# Designing a helical minibinder against a DUF5063 domain

A phenylalanine on one of the target's helices anchors the hydrophobic part of this site, with acidic residues and a greasy loop nearby. The target is a DUF5063 domain-containing protein from Gammaproteobacteria, and the binder is a 64-residue, two-helix miniprotein. All structures and outcomes here were computed from models of the interface, and none was measured.

Target sequence: MDNDYTKLVGVVGAFCRTVDHMEDYQRLPWLQTIGAQLEEIDAEMSRLRLELACQFFILPDLDFRFAMFCRLKDFLGDWDGYPLPGDDAADPDDHSGSLADDLTDIYFELDRGLVLYRDDPADPLPAVQLWHTGYVLHWREHLHDARCHLKALLPRFA

Starting binder: SDERLYMMLRYAARDLKKMIRILEAIQEELAETGASDSRKETVAQIKERHEEQLAEVEERLRRL

Predicted complex (target, then binder):
């Protein structure tokens, strides 16, 4: 098989660094960078053909999730919220999205895999399986929603 | 502060509920296909962890 996950590990690392250092950016260039990174991550993840491996589902501590959410929401400001089509017309939260929420969820999933990767860079498969499993079962929806929001948002500033 | 915590908790609850439904569908498939006891137990433990966090999220929401 292959150990040709270098591109995937690289873009995942770049995304997590871009999120970690958001306050070092102007907001629009940051969003353009994030958009390009999410597009590349989606392309790489969608090419994976792996068996699902549920043993690596790690839920983040809620306080850490809240701290990251707040940083992202404060940074994004008016650009954070967007409508969603939703499945439950009676639940208004099912019809709203938050780019901060999407990126928080994606960030923690990807960062957890980077921790696994750094523990043994010669064997990237555990990290890649964690990312693949989470992508298929969970955060692909967040990524799609975030990308759709960015595609609608970014041309308004071109 | 409280509004941001509320928003995060509501989105987390939405995600956890969706994830629990997915895990329940996986459990049904494993039962139908005769999967190993070890694989069934792994999925059950993961679902239990999600249920525990959902309960914590809902408790924090109730306190707001």
């Amino acid at each position: 098989m292959d150990n040709d996950y270098t591109k995937l590990v690289g873009v995942v690392g770049a995304f997590c660094r871009t999120v970690d250092h958001m306050e070092d950016y102007q907001r629009l260039p940051w969003l353009q960078t994030i958009g390009a990174q999410l597009e590349e991550i989606d392309a790489e993840m969608s090419r994976l053909r792996l068996e699902l491996a549920c043993q690596f589902f790690i839920l983040p501590d809620l306080d850490f999730r809240f701290a990251m959410f707040c940083r992202l929401k404060d940074f994004l400001g008016d650009w954070d919220g967007y409508p969603l089509p939703g499945d439950d017309a009676a639940d208004p939260d099912d019809h709203s999205g938050s780019l901060a929420d999407d990126l928080t969820d994606i960030y923690f999933e990807l960062d957890r895999g980077l921790v696994l990767y750094r523990d043994d860079p010669a064997d990237p498969l555990p990290a890649v399986q964690l990312w693949h499993t989470g992508y298929v079962l969970h955060w692909r929806e967040h990524l799609h929603d975030a990308r759709c929001h960015l595609k609608a948002l970014l041309p308004r500033f071109a | 502060s409280d509004e941001r915590l509320y928003m995060m908790l509501r989105y987390a609850a939405r995600d956890l509920k969706k994830m629990i439904r997915i895990l329940e569908a996986i459990q049904e498939e494993l039962a139908e296909t005769g999967a190993s006891d070890s694989r069934k137990e792994t999925v059950a433990q993961i679902k239990e962890r999600h249920e525990e966090q959902l309960a914590e999220v809902e408790e924090r929401l109730r306190r707001l």

Each variant was made from, and compared with, the incumbent, the best design up to that point.

## The first helix

With R4A introduced, the binder's predicted affinity rose. Arg4 had lain against the target's Cys70 and Lys73 and formed a salt bridge with Asp74, whereas alanine only grazed that helix. Lost contacts do not explain a gain, though removing a positive charge beside Lys73 may have helped. This variant became the incumbent.

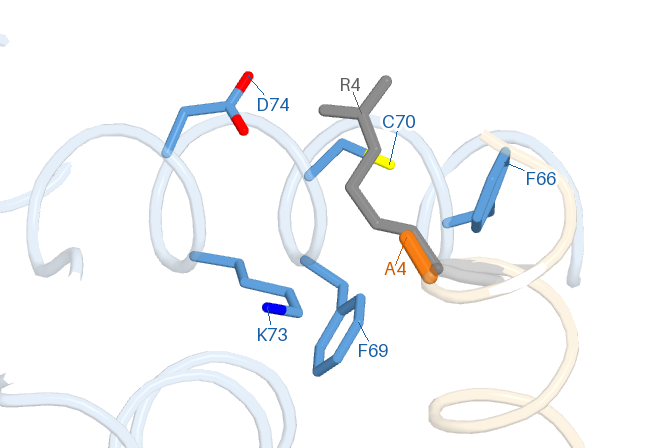
R4A near target Phe66, Phe69, Cys70, Lys73 and Asp74, with the old side chain gray, the new one orange and target residues blue. Each close-up shows one of several predicted models, with close polar atoms joined by dashes; the text goes by what most predictions agree on, which may be fewer bonds.

Following R10M+Y11F, the binder was predicted to hold the target about as tightly as the incumbent. Met10 gave up salt bridges to target Asp91 and Asp93. Phe11 lost the hydrogen bond to target Ser96 but still rested against Ser98 and Asp101. A new salt bridge from binder Arg14 to target Asp94 may have compensated.

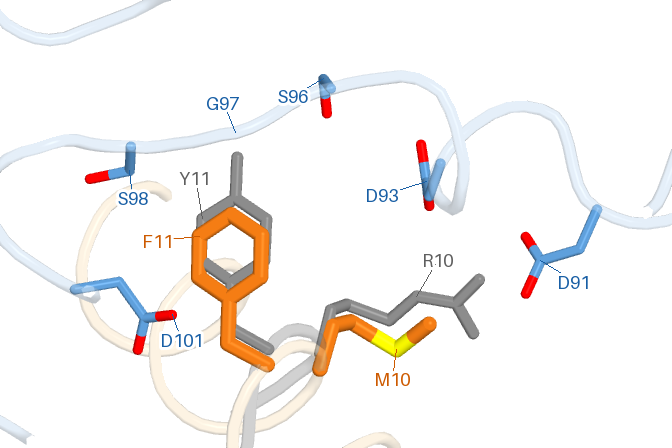
R10M+Y11F near target Asp91, Asp93, Ser96, Ser98 and Asp101.

Once R14E+D15R was made, the modelled interaction was severely undermined. Arg14 had donated hydrogen bonds to the target backbone at Asp93 and Ser96, which glutamate cannot do. Arg15 found target Glu109 but abandoned Arg65 and His142, and binder Arg10 lost its salt bridges too. Placing a negative charge near the target's aspartates was plausibly part of the cost.

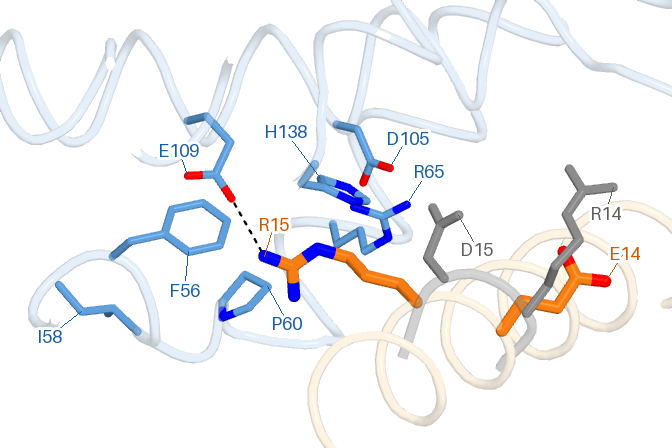
R14E+D15R with target Arg65, Asp105, Glu109 and His138.

## Both helices and the surface around Phe66

Y11F+Q53A probably made no difference to predicted binding. Phe11 again lacked the bond to target Ser96. Ala53, on the second helix, traded contacts with target Leu59, Pro60 and Leu62 for one with Phe57. The binder also shifted position, which blurred the individual effects.

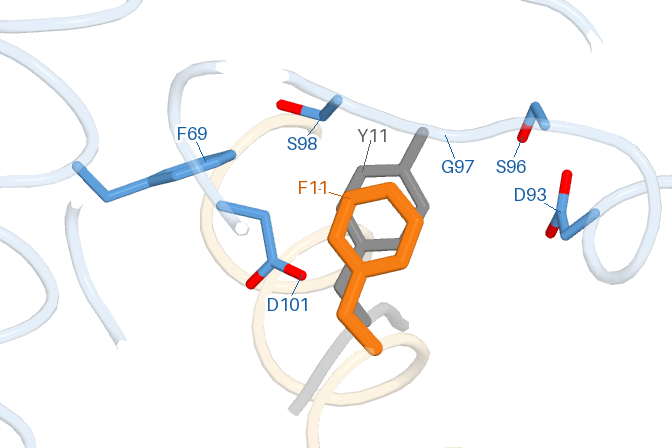
Y11F near target Phe69, Ser96, Ser98 and Asp101.

The computed outcome of M8Q+M19F+R60E was a loss. Gln8 placed a polar amide against target Phe66 and Phe69, though it hydrogen-bonded to the Leu62 backbone. Phe19 kept methionine's partners, and Glu60 forfeited the salt bridge to target Asp63. The blame could not be assigned to one substitution.

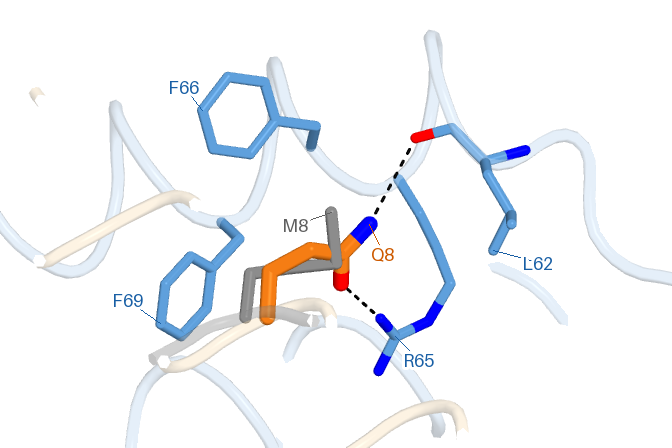
M8Q among target Leu62, Arg65, Phe66 and Phe69.

With M8F+H50A, predicted affinity went up. Phe8 kept methionine's contacts with target Arg65, Phe66 and Phe69 and also reached Leu62. His50 had leaned on target Leu59, while Ala50 only brushed Ile58. An aromatic ring likely suited the hydrophobic patch, although the smaller residue at 50 may also have contributed. Both substitutions were carried forward.

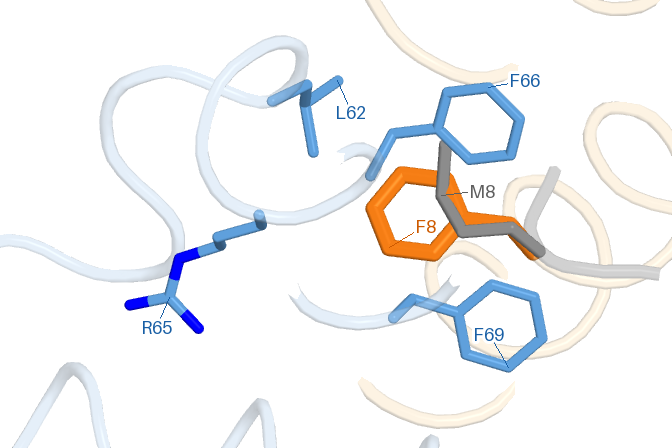
M8F among target Leu62, Arg65, Phe66 and Phe69.

## The second helix and the loop it faces

After I46L, the binder was expected to bind about as tightly as the incumbent. The side chain left target Leu137 for Phe56, apparently exchanging one hydrophobic contact for a comparable one. The incumbent stayed.

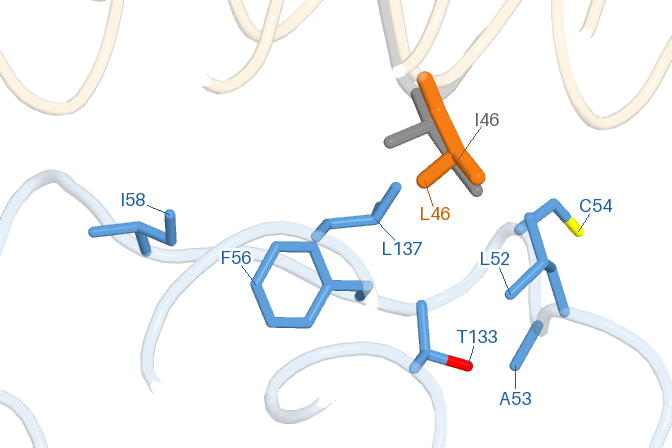
I46L near target Leu52, Phe56, Ile58 and Leu137.

Once Q53L was made, the modelled interaction was preserved. Gln53 had touched target Ile58 and Leu59 and hydrogen-bonded to the Leu59 backbone. Leucine lay against Ile58 and Pro60 instead, suggesting that the hydrogen bond was replaceable.

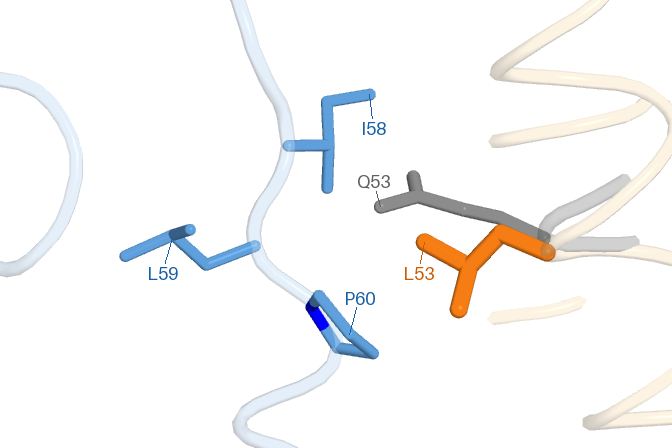
Q53L beside target Ile58, Leu59 and Pro60.

F8Q+I46H probably impaired binding, according to the prediction. Gln8 lost target Leu62. His46 left target Leu137, met Phe56 and Phe57, and hydrogen-bonded to the Ala53 backbone. Both substitutions put polar groups in greasy surroundings, where shedding water may have cost more than the new bond repaid.

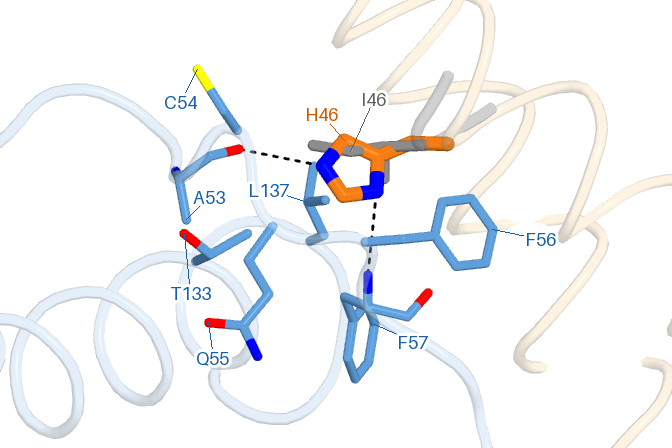
I46H near target Ala53, Phe56, Phe57 and Leu137.

## Polar positions and their neighbors

The computed outcome of Y11F+R39E+R60K was essentially no change. Phe11 kept the ring contacts without the bond to target Ser96. Arg39 had only skimmed target Glu51 and Leu52, and Glu39 found no lasting partner. Lys60 stayed against target Leu62 but lost the Asp63 salt bridge. These polar contacts appeared dispensable.

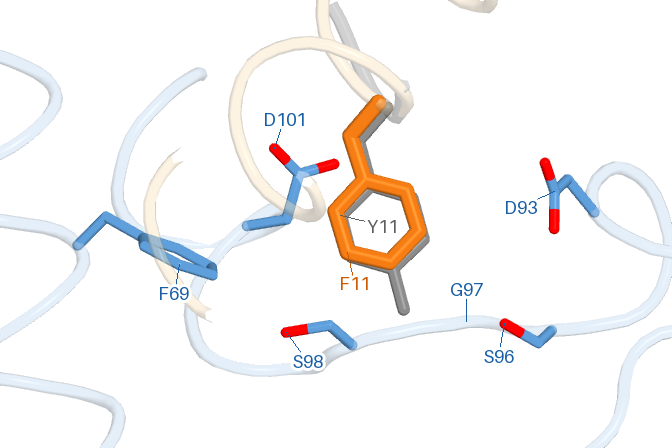
Y11F with target Phe69, Ser96, Ser98 and Asp101.

With D15N+A50W introduced, predicted affinity fell. Asp15 had sat close to the like charges of target Asp101 and Asp105, and asparagine hydrogen-bonded to both while retaining His142. Trp50 reached target Phe57 and Leu59. These favorable-looking contacts did not explain the loss, although binder Met19 lost target Ile58, hinting that tryptophan disturbed the loop.

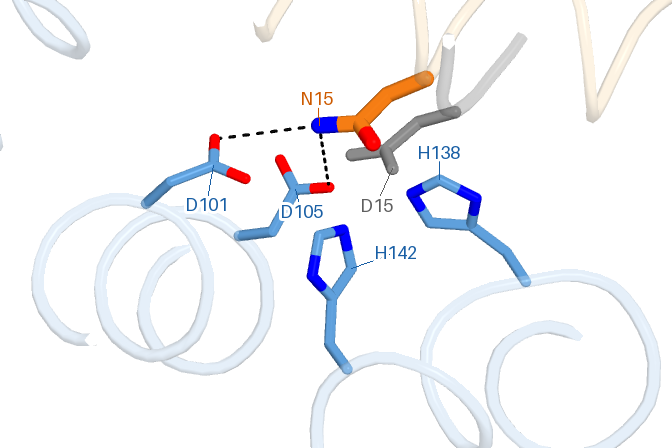
D15N near target Asp101, Asp105, His138 and His142.

Following R39E+Q53A+R60Q, the binder was predicted to bind about as well as the incumbent. Glu39 came near the like charge of target Glu51, Ala53 kept only Ile58, and Gln60 lost the Asp63 salt bridge. These second-helix side chains seemed to contribute little.

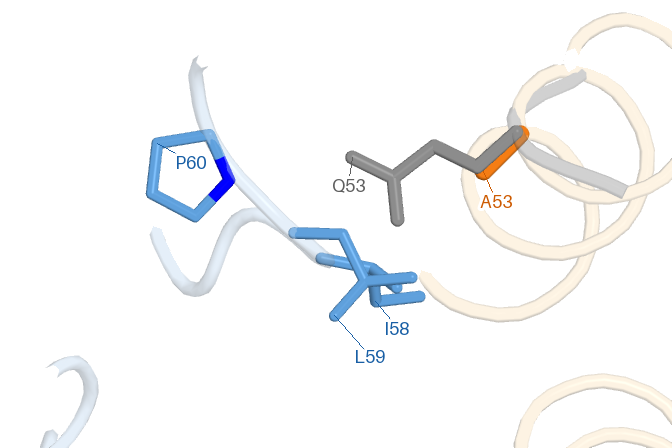
Q53A beside target Ile58, Leu59 and Pro60.

## Around Leu59, Leu62 and Phe69

Once F8V+L16Y was made, the modelled interaction was weakened. Valine still touched target Phe66 and Phe69 but no longer Leu62 or Arg65. Tyr16 added target Ile58 to leucine's contact with Leu59. An underfilled patch at binder position 8 was a plausible cause, though the tyrosine could not be excluded.

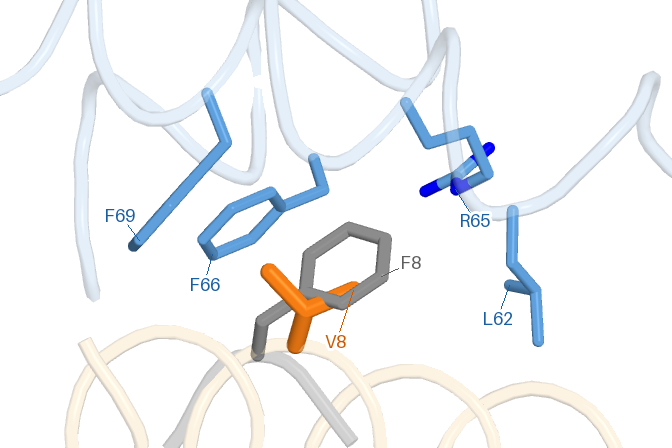
F8V among target Leu62, Arg65, Phe66 and Phe69.

S1G+A12K+I46L probably improved binding, as modelled. Ala12 had scarcely reached target Leu59. Lys12 laid its hydrocarbon stem along Leu59 and Leu62 and formed salt bridges with Asp101 and Asp105. Gly1, like serine, only grazed target Phe66, and Leu46 exchanged Leu137 for Leu52 and Phe56. Since I46L alone had been neutral, lysine was the likeliest contributor, though it was not isolated. All three substitutions entered the incumbent.

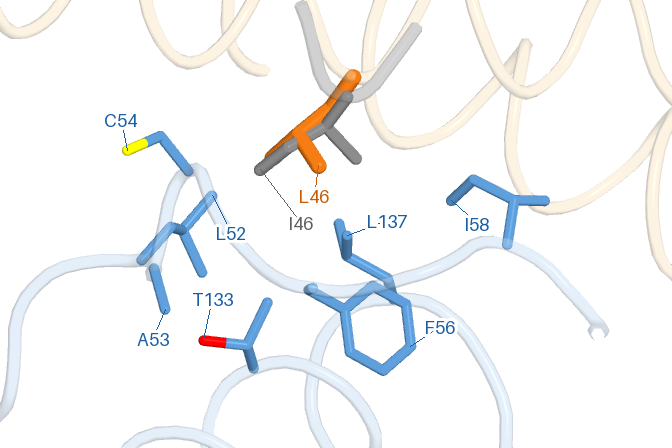
I46L with target Leu52, Phe56, Ile58 and Leu137.

The computed outcome of M7Q+Q45T was no appreciable change. Position 7 traded contact with target Asp93 for a hydrogen bond to Lys73, and Thr45 lost glutamine's faint touch on target Cys54. Both positions appeared peripheral.

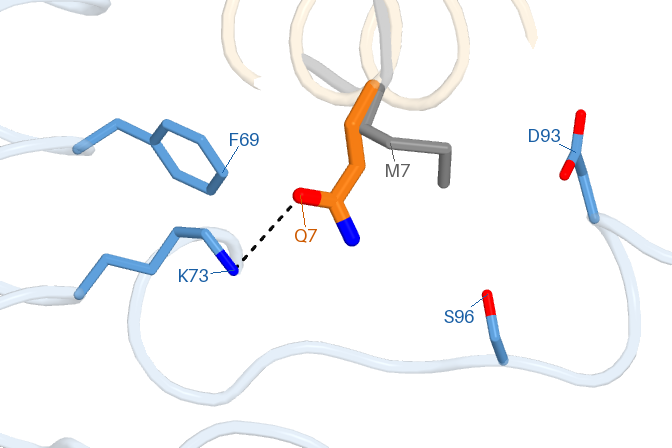
M7Q near target Phe69, Lys73, Asp93 and Ser96.

With K12Y, predicted affinity dropped. Tyrosine contacted target Ile58 and Leu62 and hydrogen-bonded to the Leu59 backbone, but the salt bridges to Asp101 and Asp105 were gone. This single substitution suggested that lysine's charge mattered beyond simply filling space. The incumbent kept Lys12.

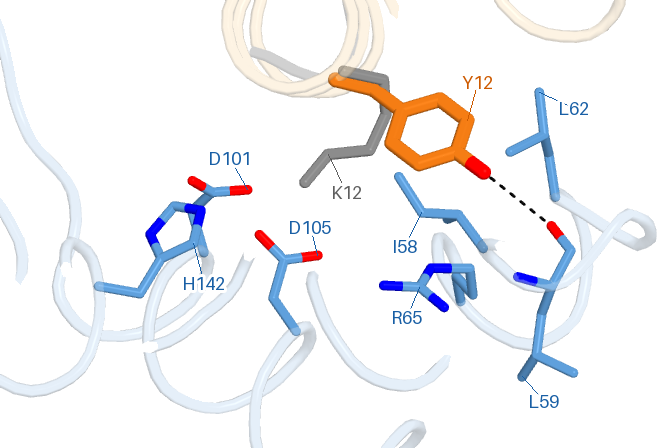
K12Y among target Ile58, Leu59, Leu62, Asp101 and Asp105.

## The whole interface

The best design carried S1G+R4A+M8F+A12K+I46L+H50A. It was predicted to bind far better than the starting design, with a confidently modelled interface.

Final binder: GDEALYMFLRYKARDLKKMIRILEAIQEELAETGASDSRKETVAQLKERAEEQLAEVEERLRRL

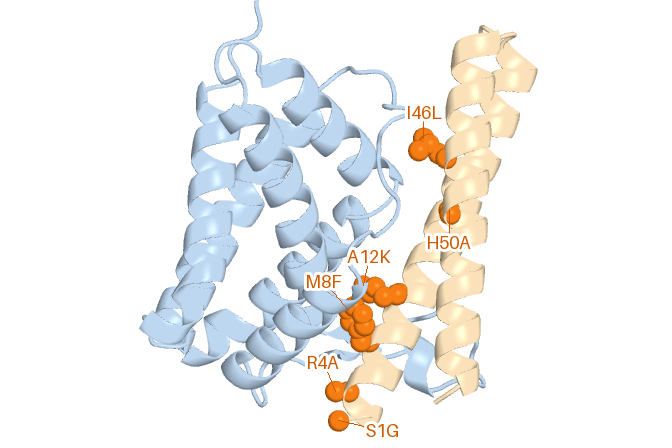
The final complex, with the target pale blue, the binder pale orange and side chains that differ from the start as orange spheres.

The predictions favored an interface carried mainly by the binder's first helix. Position 8 did best with a large hydrophobic side chain, phenylalanine, spanning target Leu62, Arg65, Phe66 and Phe69. Position 12 favored lysine, which could cross the target's leucines and reach Asp101 and Asp105. Alanine was preferred over arginine at 4. The best design also retained Arg14, bonded to the target backbone around Asp93, and Asp15, beside target His138 and His142.

On the second helix, the predictions favored leucine or isoleucine at 46 and alanine at 50, while positions 39, 53 and 60 were tolerant. On the first, position 11 accepted either aromatic ring tried.

They argued against tyrosine at 12 and, most strongly, against reversing the charges at 14 and 15 together. Glutamine or valine at 8, histidine at 46 and tryptophan at 50 also looked best avoided, although each was tested only alongside other substitutions.